The target was a histidine kinase from Halobacteria, possibly a single domain of it: MDGTLPNKEVLRRVARKLGEISLVSLANSFPSNKPATVEVVFDETAYPEQISRVYVDIELQLNGNFYIHYVEEWGSERKECRWDRHENPHNARDHYHPFPAATTDDAEDRRYPGDFFDVLGEVIADIQARWGDTFEIAD

The starting binder was a nanobody, numbered sequentially along its chain: EVQLVESGGGLVQAGGSLRLSCAASGSLFDFLAMGWYRQAPGKQRVVVASILRNGKTRYSNSVKGRFTISRDNAKNTVYLQMNSLKPEDTAVYYCWLIDFDFRSYWGQGTQVTVSS

The predicted pose of the binder on its target:
Amino acid sequence: MDGTLPNKEVLRRVARKLGEISLVSLANSFPSNKPATVEVVFDETAYPEQISRVYVDIELQLNGNFYIHYVEEWGSERKECRWDRHENPHNARDHYHPFPAATTDDAEDRRYPGDFFDVLGEVIADIQARWGDTFEIAD
Amino acid sequence: EVQLVESGGGLVQAGGSLRLSCAASGSLFDFLAMGWYRQAPGKQRVVVASILRNGKTRYSNSVKGRFTISRDNAKNTVYLQMNSLKPEDTAVYYCWLIDFDFRSYWGQGTQVTVSS
């Protein structure tokens, strides 16, 4: 039993549910030739024209490890952060690589909930706060 | 199905305070996150503050230190205490909750107007 295998059941549920959000243009899971991930691509109306693409990549393993990567593409430059749960030599198992560079040197110890949906709730709240601080779009 | 009733909005002078309330028709423990958005004229609706099921809070930078989100689980009510109000805080404020299916529920909105 390999704990590093993807938790496909939970990832399918997440992709289905996130794909129903009006600001999400694509939520894709289970590429036939790759390990299971969920990529959430936001609709271009959700962010200013200076940003060419905004997306989140979500990985969850059977052992409970996760890797959640938020990316904004500003032309040729990227701004990003990560919410991680995995063993590593530098930080607590739960850690966060802060916006905008997501560097290891700036990583912060965190404590995430055990339930993965509660983790996604925290990620959503962080993304919403970033958007409220940066994005001004006419309705 | 979920109904949200907001109250506490109004007109206030800059530097003043208001407290918004949002009563939910069901248990707050049924939601991943809850909080407040605002929509100023000509702008998109954006988050102001949120509180997670485990009690952690998040704030937009424009309100940190001035606004406090809280909840009373026994009353199924979420609060936003707004201090040191500025004219740029003028907006319609919406109570918001998100459930475990990532469905959003919105209140009708309450107007907050901060005069200079």
């Amino acid at each position: 039993m390999d704990g590093t295998l993807p938790n496909k059941e939970v990832l399918r549920r997440v992709a289905r549910k996130l794909g129903e959000i009006s600001l999400v243009s694509l939520a894709n899971s289970f590429p036939s030739n790759k390990p299971a991930t969920v990529e959430v691509v936001f609709d271009e109306t959700a962010y200013p024209e200076q940003i060419s693409r905004v997306y989140v990549d979500i990985e969850l393993q059977l052992n409970g490890n996760f890797y959640i990567h938020y990316v904004e593409e500003w032309g040729s430059e990227r701004k990003e952060c990560r919410w991680d749960r995995h063993e590593n030599p530098h930080n607590a198992r739960d850690h966060y690589h802060p916006f905008p560079a997501a560097t290891t040197d700036d990583a912060e110890d965190r404590r995430y909930p055990g339930d993965f949906f509660d983790v996604l709730g925290e990620v959503i709240a962080d993304i919403q706060a970033r958007w409220g601080d940066t994005f001004e779009i006419a309705d | 199905e979920v109904q949200l009733v907001e109250s506490g909005g109004g007109l206030v002078q800059a530097g003043g305070s208001l407290r918004l309330s949002c009563a939910a028709s069901g248990s707050l423990f049924d939601f991943l996150a809850m909080g407040w958005y605002r929509q100023a004229p000509g702008k998109q609706r954006v988050v102001v503050a949120s509180i997670l099921r485990n009690g952690k809070t998040r704030y937009s930078n424009s309100v940190k230190g001035r606004f406090t989100i809280s909840r009373d689980n026994a009353k199924n009510t979420v609060y936003l205490q707004m201090n040191s109000l500025k004219p740029e805080d003028t907006a319609v404020y919406y109570c918001w909750l998100i459930d475990f299916d990532f469905r959003s529920y919105w209140g009708q909105g309450t107007q907050v107007t901060v005069s200079s």

The site was largely helical. Binder F102 lay against target K17, L18, I21, F117, L120 and I124, while binder R53, K56 and R58 paired with target D118, E122 and D126. Binding was never measured; all structures and effects here were computed predictions.

The first mutant carried W96F in CDR3, where the tryptophan packed against target Q128. Predicted binding worsened sharply. No reliable complex emerged, suggesting that the smaller ring could not stand in for the indole.

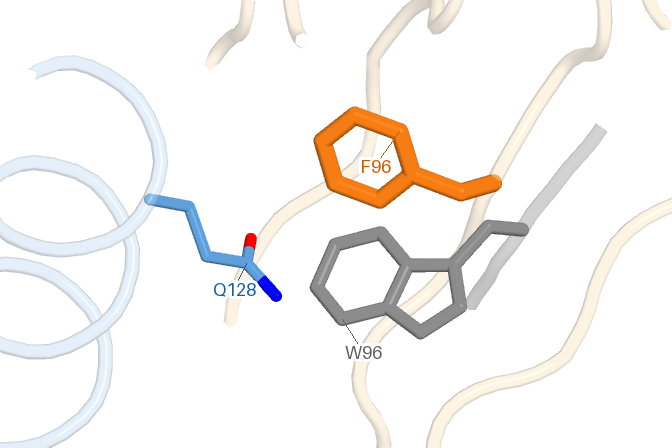
W96F beside target Q128, with the old side chain gray, the new one orange and target residues blue. Dashes in these pictures mark polar contacts in a single prediction; the text counts only contacts that most of the models share.

I98L altered a CDR3 residue that only grazed target I124. Modelled binding moved upward, and this mutant became the current lead. Leucine packed against I124, probably because shifting the branch point improved its reach, although binder V46, V47 and R58 lost some packing.

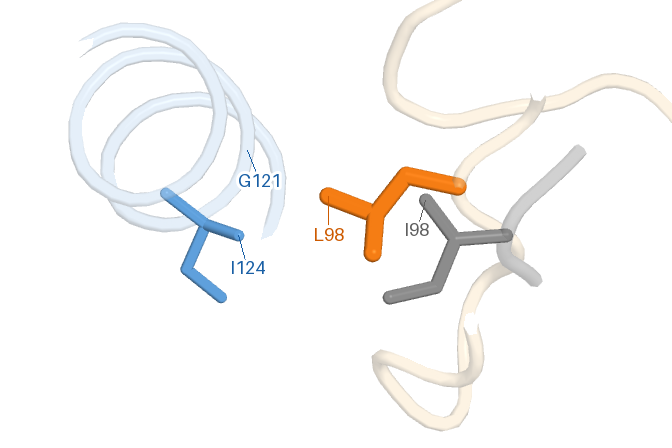
I98L near target G121 and I124.

L98Q, F100L and D101R were examined together in CDR3. L98 had packed against target I124, F100 had brushed target K17 and F117, and D101 had formed a salt bridge with K17. Predicted binding was greatly diminished, with no credible docking. Placing arginine beside lysine and making a hydrophobic contact polar were plausible causes, but neither was isolated.

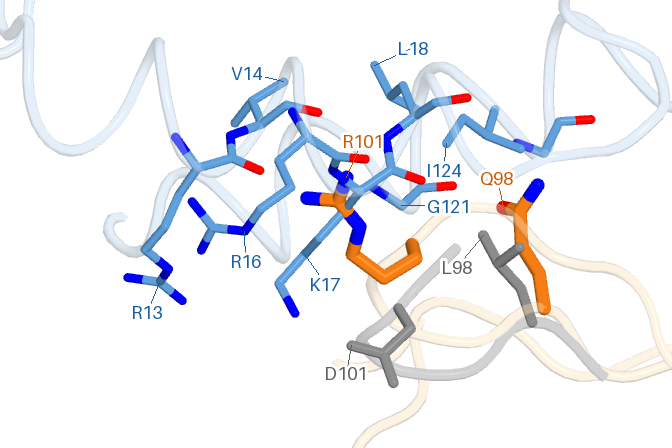
D101R and L98Q overlaid on the earlier pose, near target K17 and I124.

L28I changed a CDR1 residue with no lasting target contact. Predicted binding held, and the lead was retained. Isoleucine also stayed clear of the target, which likely explained the tolerance.

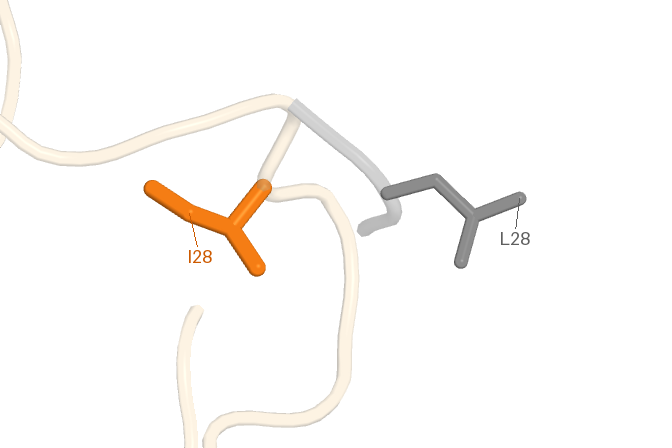
L28I, with the old binder overlaid on the new pose and no target residue close enough to draw.

The next mutant combined A33I and M34A in CDR1 with S104D in CDR3. Neither CDR1 residue had made steady contact, and S104 had only skimmed target Q128. Modelled binding rose, and all three replacements entered the current lead. The pose shifted: I33 packed against target G121 and I124, while D104 lay against target I21 and S22, hydrogen-bonding to the latter's side chain and backbone. A34 made no contact. Binder R38 gained a salt bridge to target E136, and binder L98 left I124. This mutant alone could not apportion the credit.

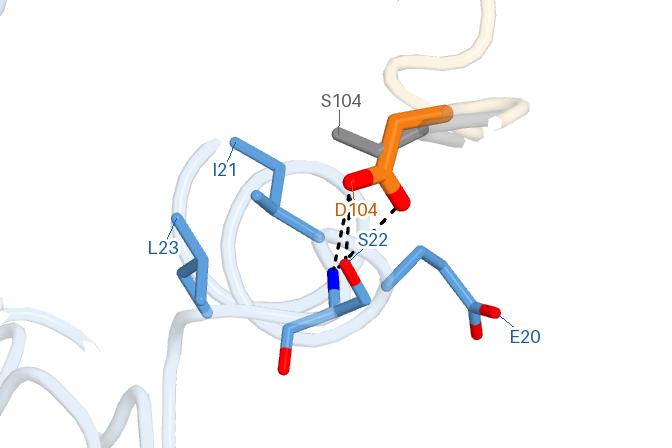
S104D near target I21 and S22, with the old binder overlaid on the new pose.

D104S then reversed one replacement, removing the aspartate that bonded to target S22. Predicted binding was essentially unaffected, and the lead kept D104. Serine made no steady contact, so those hydrogen bonds appeared dispensable, and the earlier gain probably owed more to A33I, M34A or both.

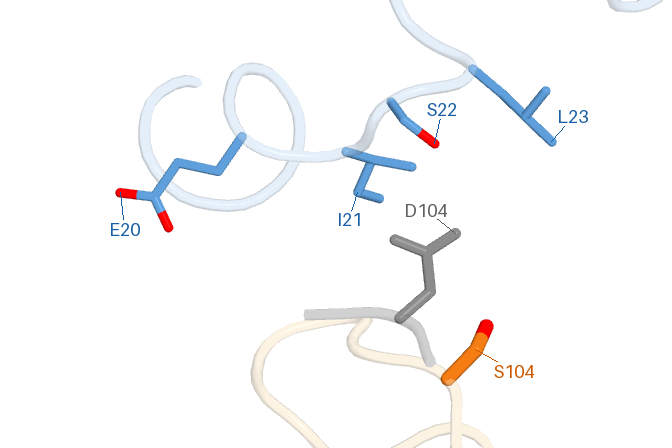
D104S beside target I21, S22 and L23.

L32N, L52E and D104S were introduced together. L32 in CDR1 had touched target G121, L52 in CDR2 had packed against target G121, E122 and A125, and D104 had bonded to target S22. Predicted binding worsened drastically, leaving no dependable pose. A glutamate at binder position 52 might have been repelled by E122, though it was not tested alone.

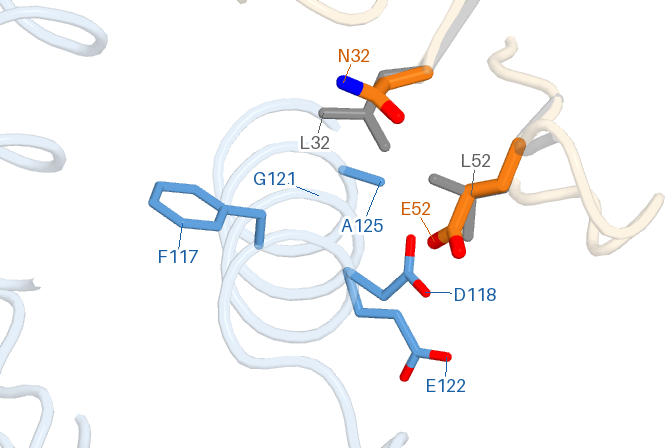
L52E and L32N overlaid on the earlier pose, near target G121, E122 and A125.

L32N by itself replaced the leucine resting on target G121. Relative to the current lead, modelled binding moved neither up nor down, and the replacement was not kept. Asparagine scarcely reached G121, so this contact seemed minor. With L32N and D104S each tolerated, suspicion for the preceding loss fell on L52E, although a combined effect remained possible.

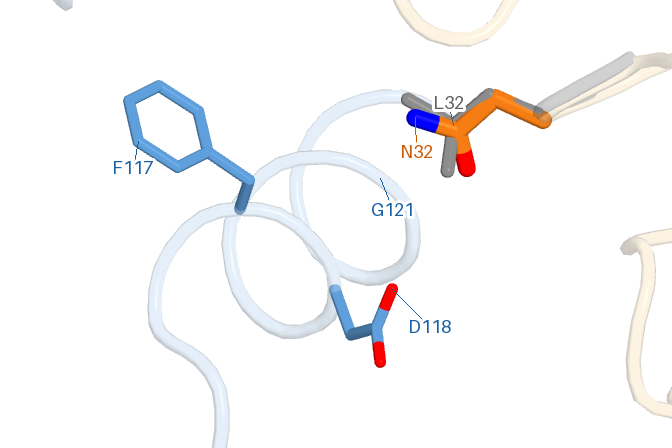
L32N near target F117, D118 and G121.

K56S removed a CDR2 lysine that formed a salt bridge with target E122. Predicted binding was about the same, and the lead stood. Serine made no lasting contact; the lysine's charge pairing may have been worth little because water competed for it.

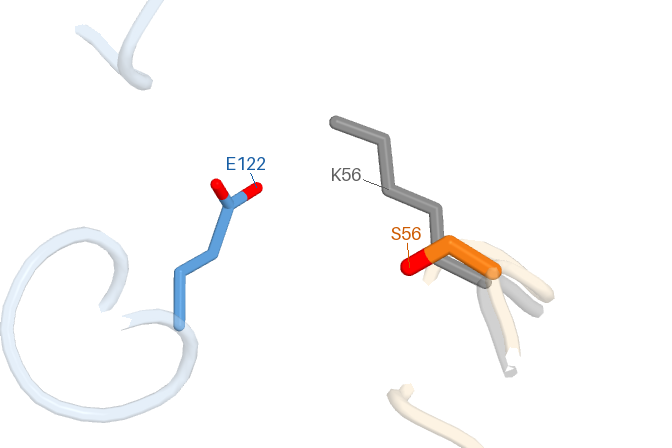
K56S opposite target E122.

I33Y replaced the isoleucine packed against target G121 and I124. Predicted binding worsened. Tyrosine lay against target A125 and Q128 instead, and binder L32 left G121. Glycine leaves a shallow hollow on a helix, which isoleucine apparently filled better than a long aromatic side chain did.

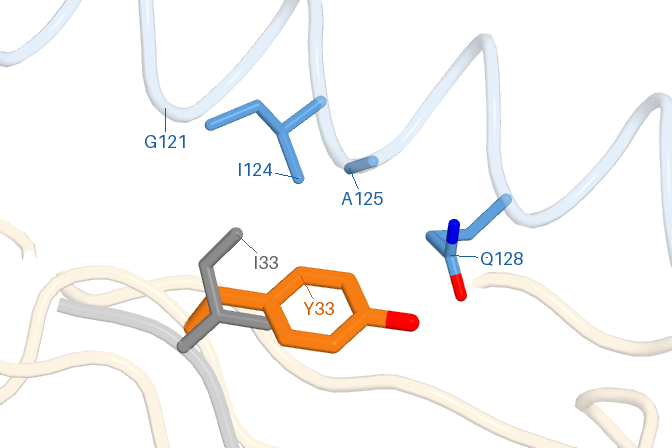
I33Y near target G121, I124, A125 and Q128.

F102M altered the CDR3 phenylalanine nestled among target K17, L18, I21, F117, L120 and I124. Modelled binding moved downward. Methionine retained K17, L18 and F117 but lost the rest, suggesting that a slender chain could not fill this hydrophobic pocket as the ring did.

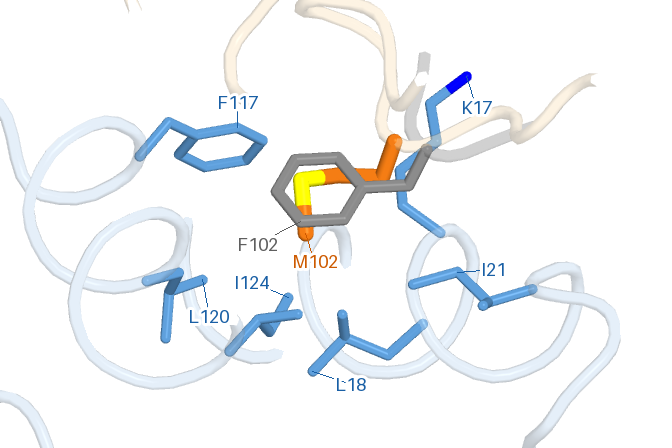
F102M among target K17, L18, I21, F117, L120 and I124.

D104W was examined next, replacing the aspartate that touched target I21 and S22. Predicted binding was severely diminished. Tryptophan packed against target Q128 instead, while binder Y37 lost both its hydrogen bond to Q128 and its contact with target L23. Since serine had been tolerated, the likely problem was bulk rather than the missing charge.

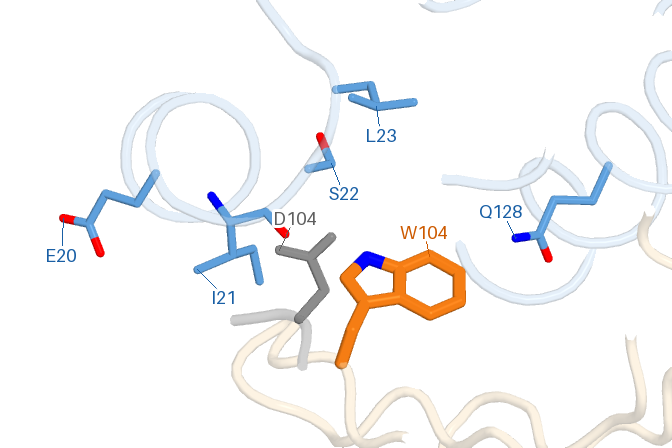
D104W near target I21, S22, L23 and Q128.

W96Q replaced the tryptophan lying against target Q128. Predicted binding worsened greatly. Glutamine hardly reached Q128, and binder framework residues Y37, Q44 and S60 lost contacts. Together with W96F, this suggested that the broad indole supported the surrounding interface.

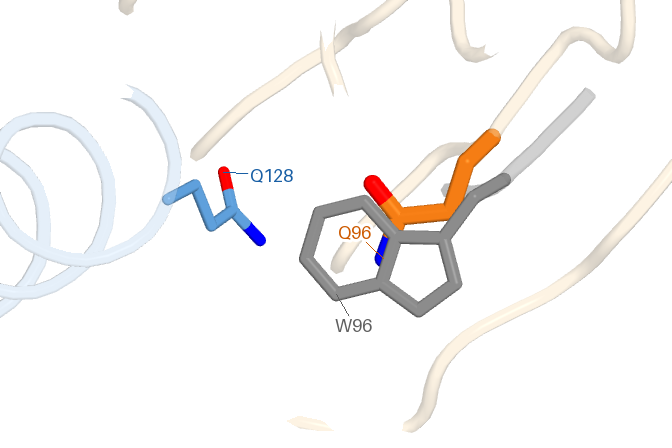
W96Q beside target Q128.

Another mutant combined L52F, F102R and D104H. L52 had covered target G121, E122 and A125, F102 had filled the hydrophobic pocket, and D104 had bonded to target S22. Modelled binding fell steeply, and no trustworthy pose was found. Burying arginine near target K17 was a likely penalty, but either new ring could also have contributed.

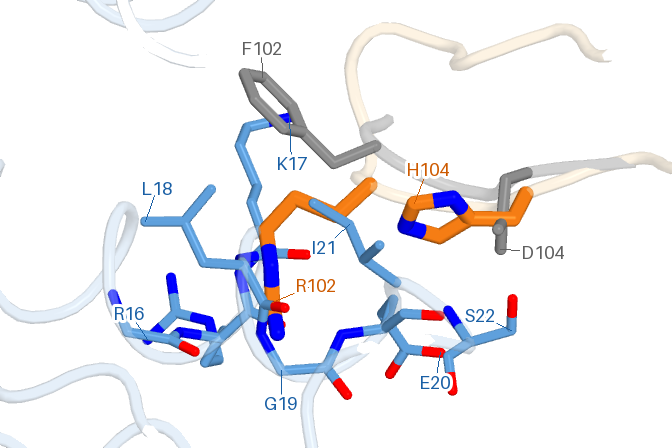
F102R and D104H overlaid on the earlier pose, near target K17, L18, I21 and S22.

L52F was also examined with L98V and D101L. In the current lead, L52 lay on target G121, E122 and A125, L98 touched target I21, and D101 paired with target K17. Predicted binding was greatly diminished, without a convincing complex. Crowding at binder position 52, shorter reach at 98 or the loss of charge at 101 could each have been responsible.

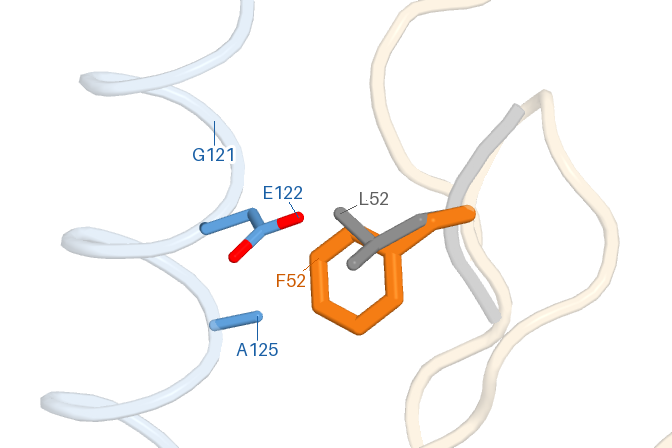
L52F overlaid on the earlier pose, near target G121, E122 and A125.

R58Q replaced a CDR2 arginine that packed against target A125 and formed a salt bridge with target D126. Predicted binding worsened. Glutamine kept the packing and hydrogen-bonded to D126, so the positive charge probably mattered here, unlike at binder K56.

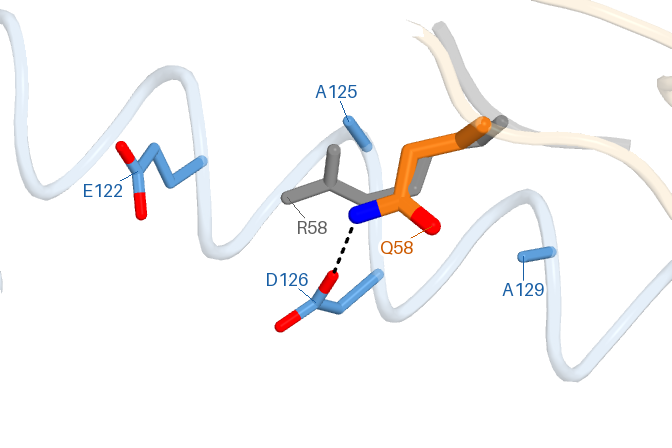
R58Q near target A125 and D126.

The best design overall carried A33I, M34A, I98L and S104D. It had a confidently modelled interface and was predicted to bind far better than the starting nanobody: EVQLVESGGGLVQAGGSLRLSCAASGSLFDFLIAGWYRQAPGKQRVVVASILRNGKTRYSNSVKGRFTISRDNAKNTVYLQMNSLKPEDTAVYYCWLLDFDFRDYWGQGTQVTVSS

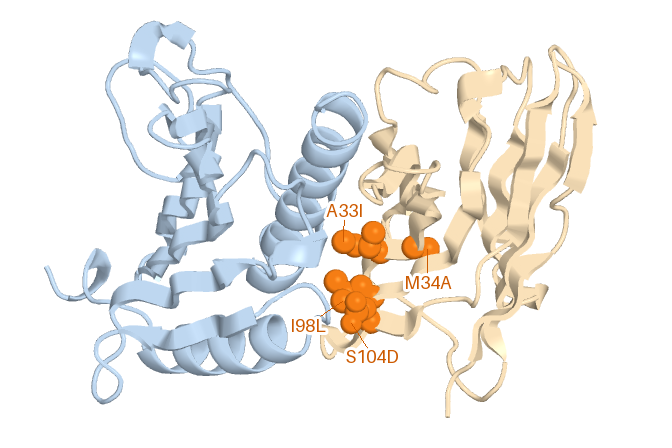
The final complex, with the target pale blue, the binder pale orange and side chains that differ from the start as orange spheres.

For this target, the predictions favored binder F102 in the hydrophobic pocket around target L18, F117 and I124, binder W96 against target Q128, and a positive R58 opposite target D126. They preferred leucine to isoleucine at binder position 98, and isoleucine to tyrosine at 33, over target G121 and I124. Leucine at binder position 52 and an aspartate at 101, facing target K17, seemed worth keeping, although that evidence came only from combined replacements. Binder position 104 suited a small polar side chain, while 28, 32 and 56 tolerated the replacements tried. The predictions argued against shrinking W96 or F102, neutralizing R58, placing bulky rings at 33 or 104 and, less certainly, bringing like charges near target K17 or E122.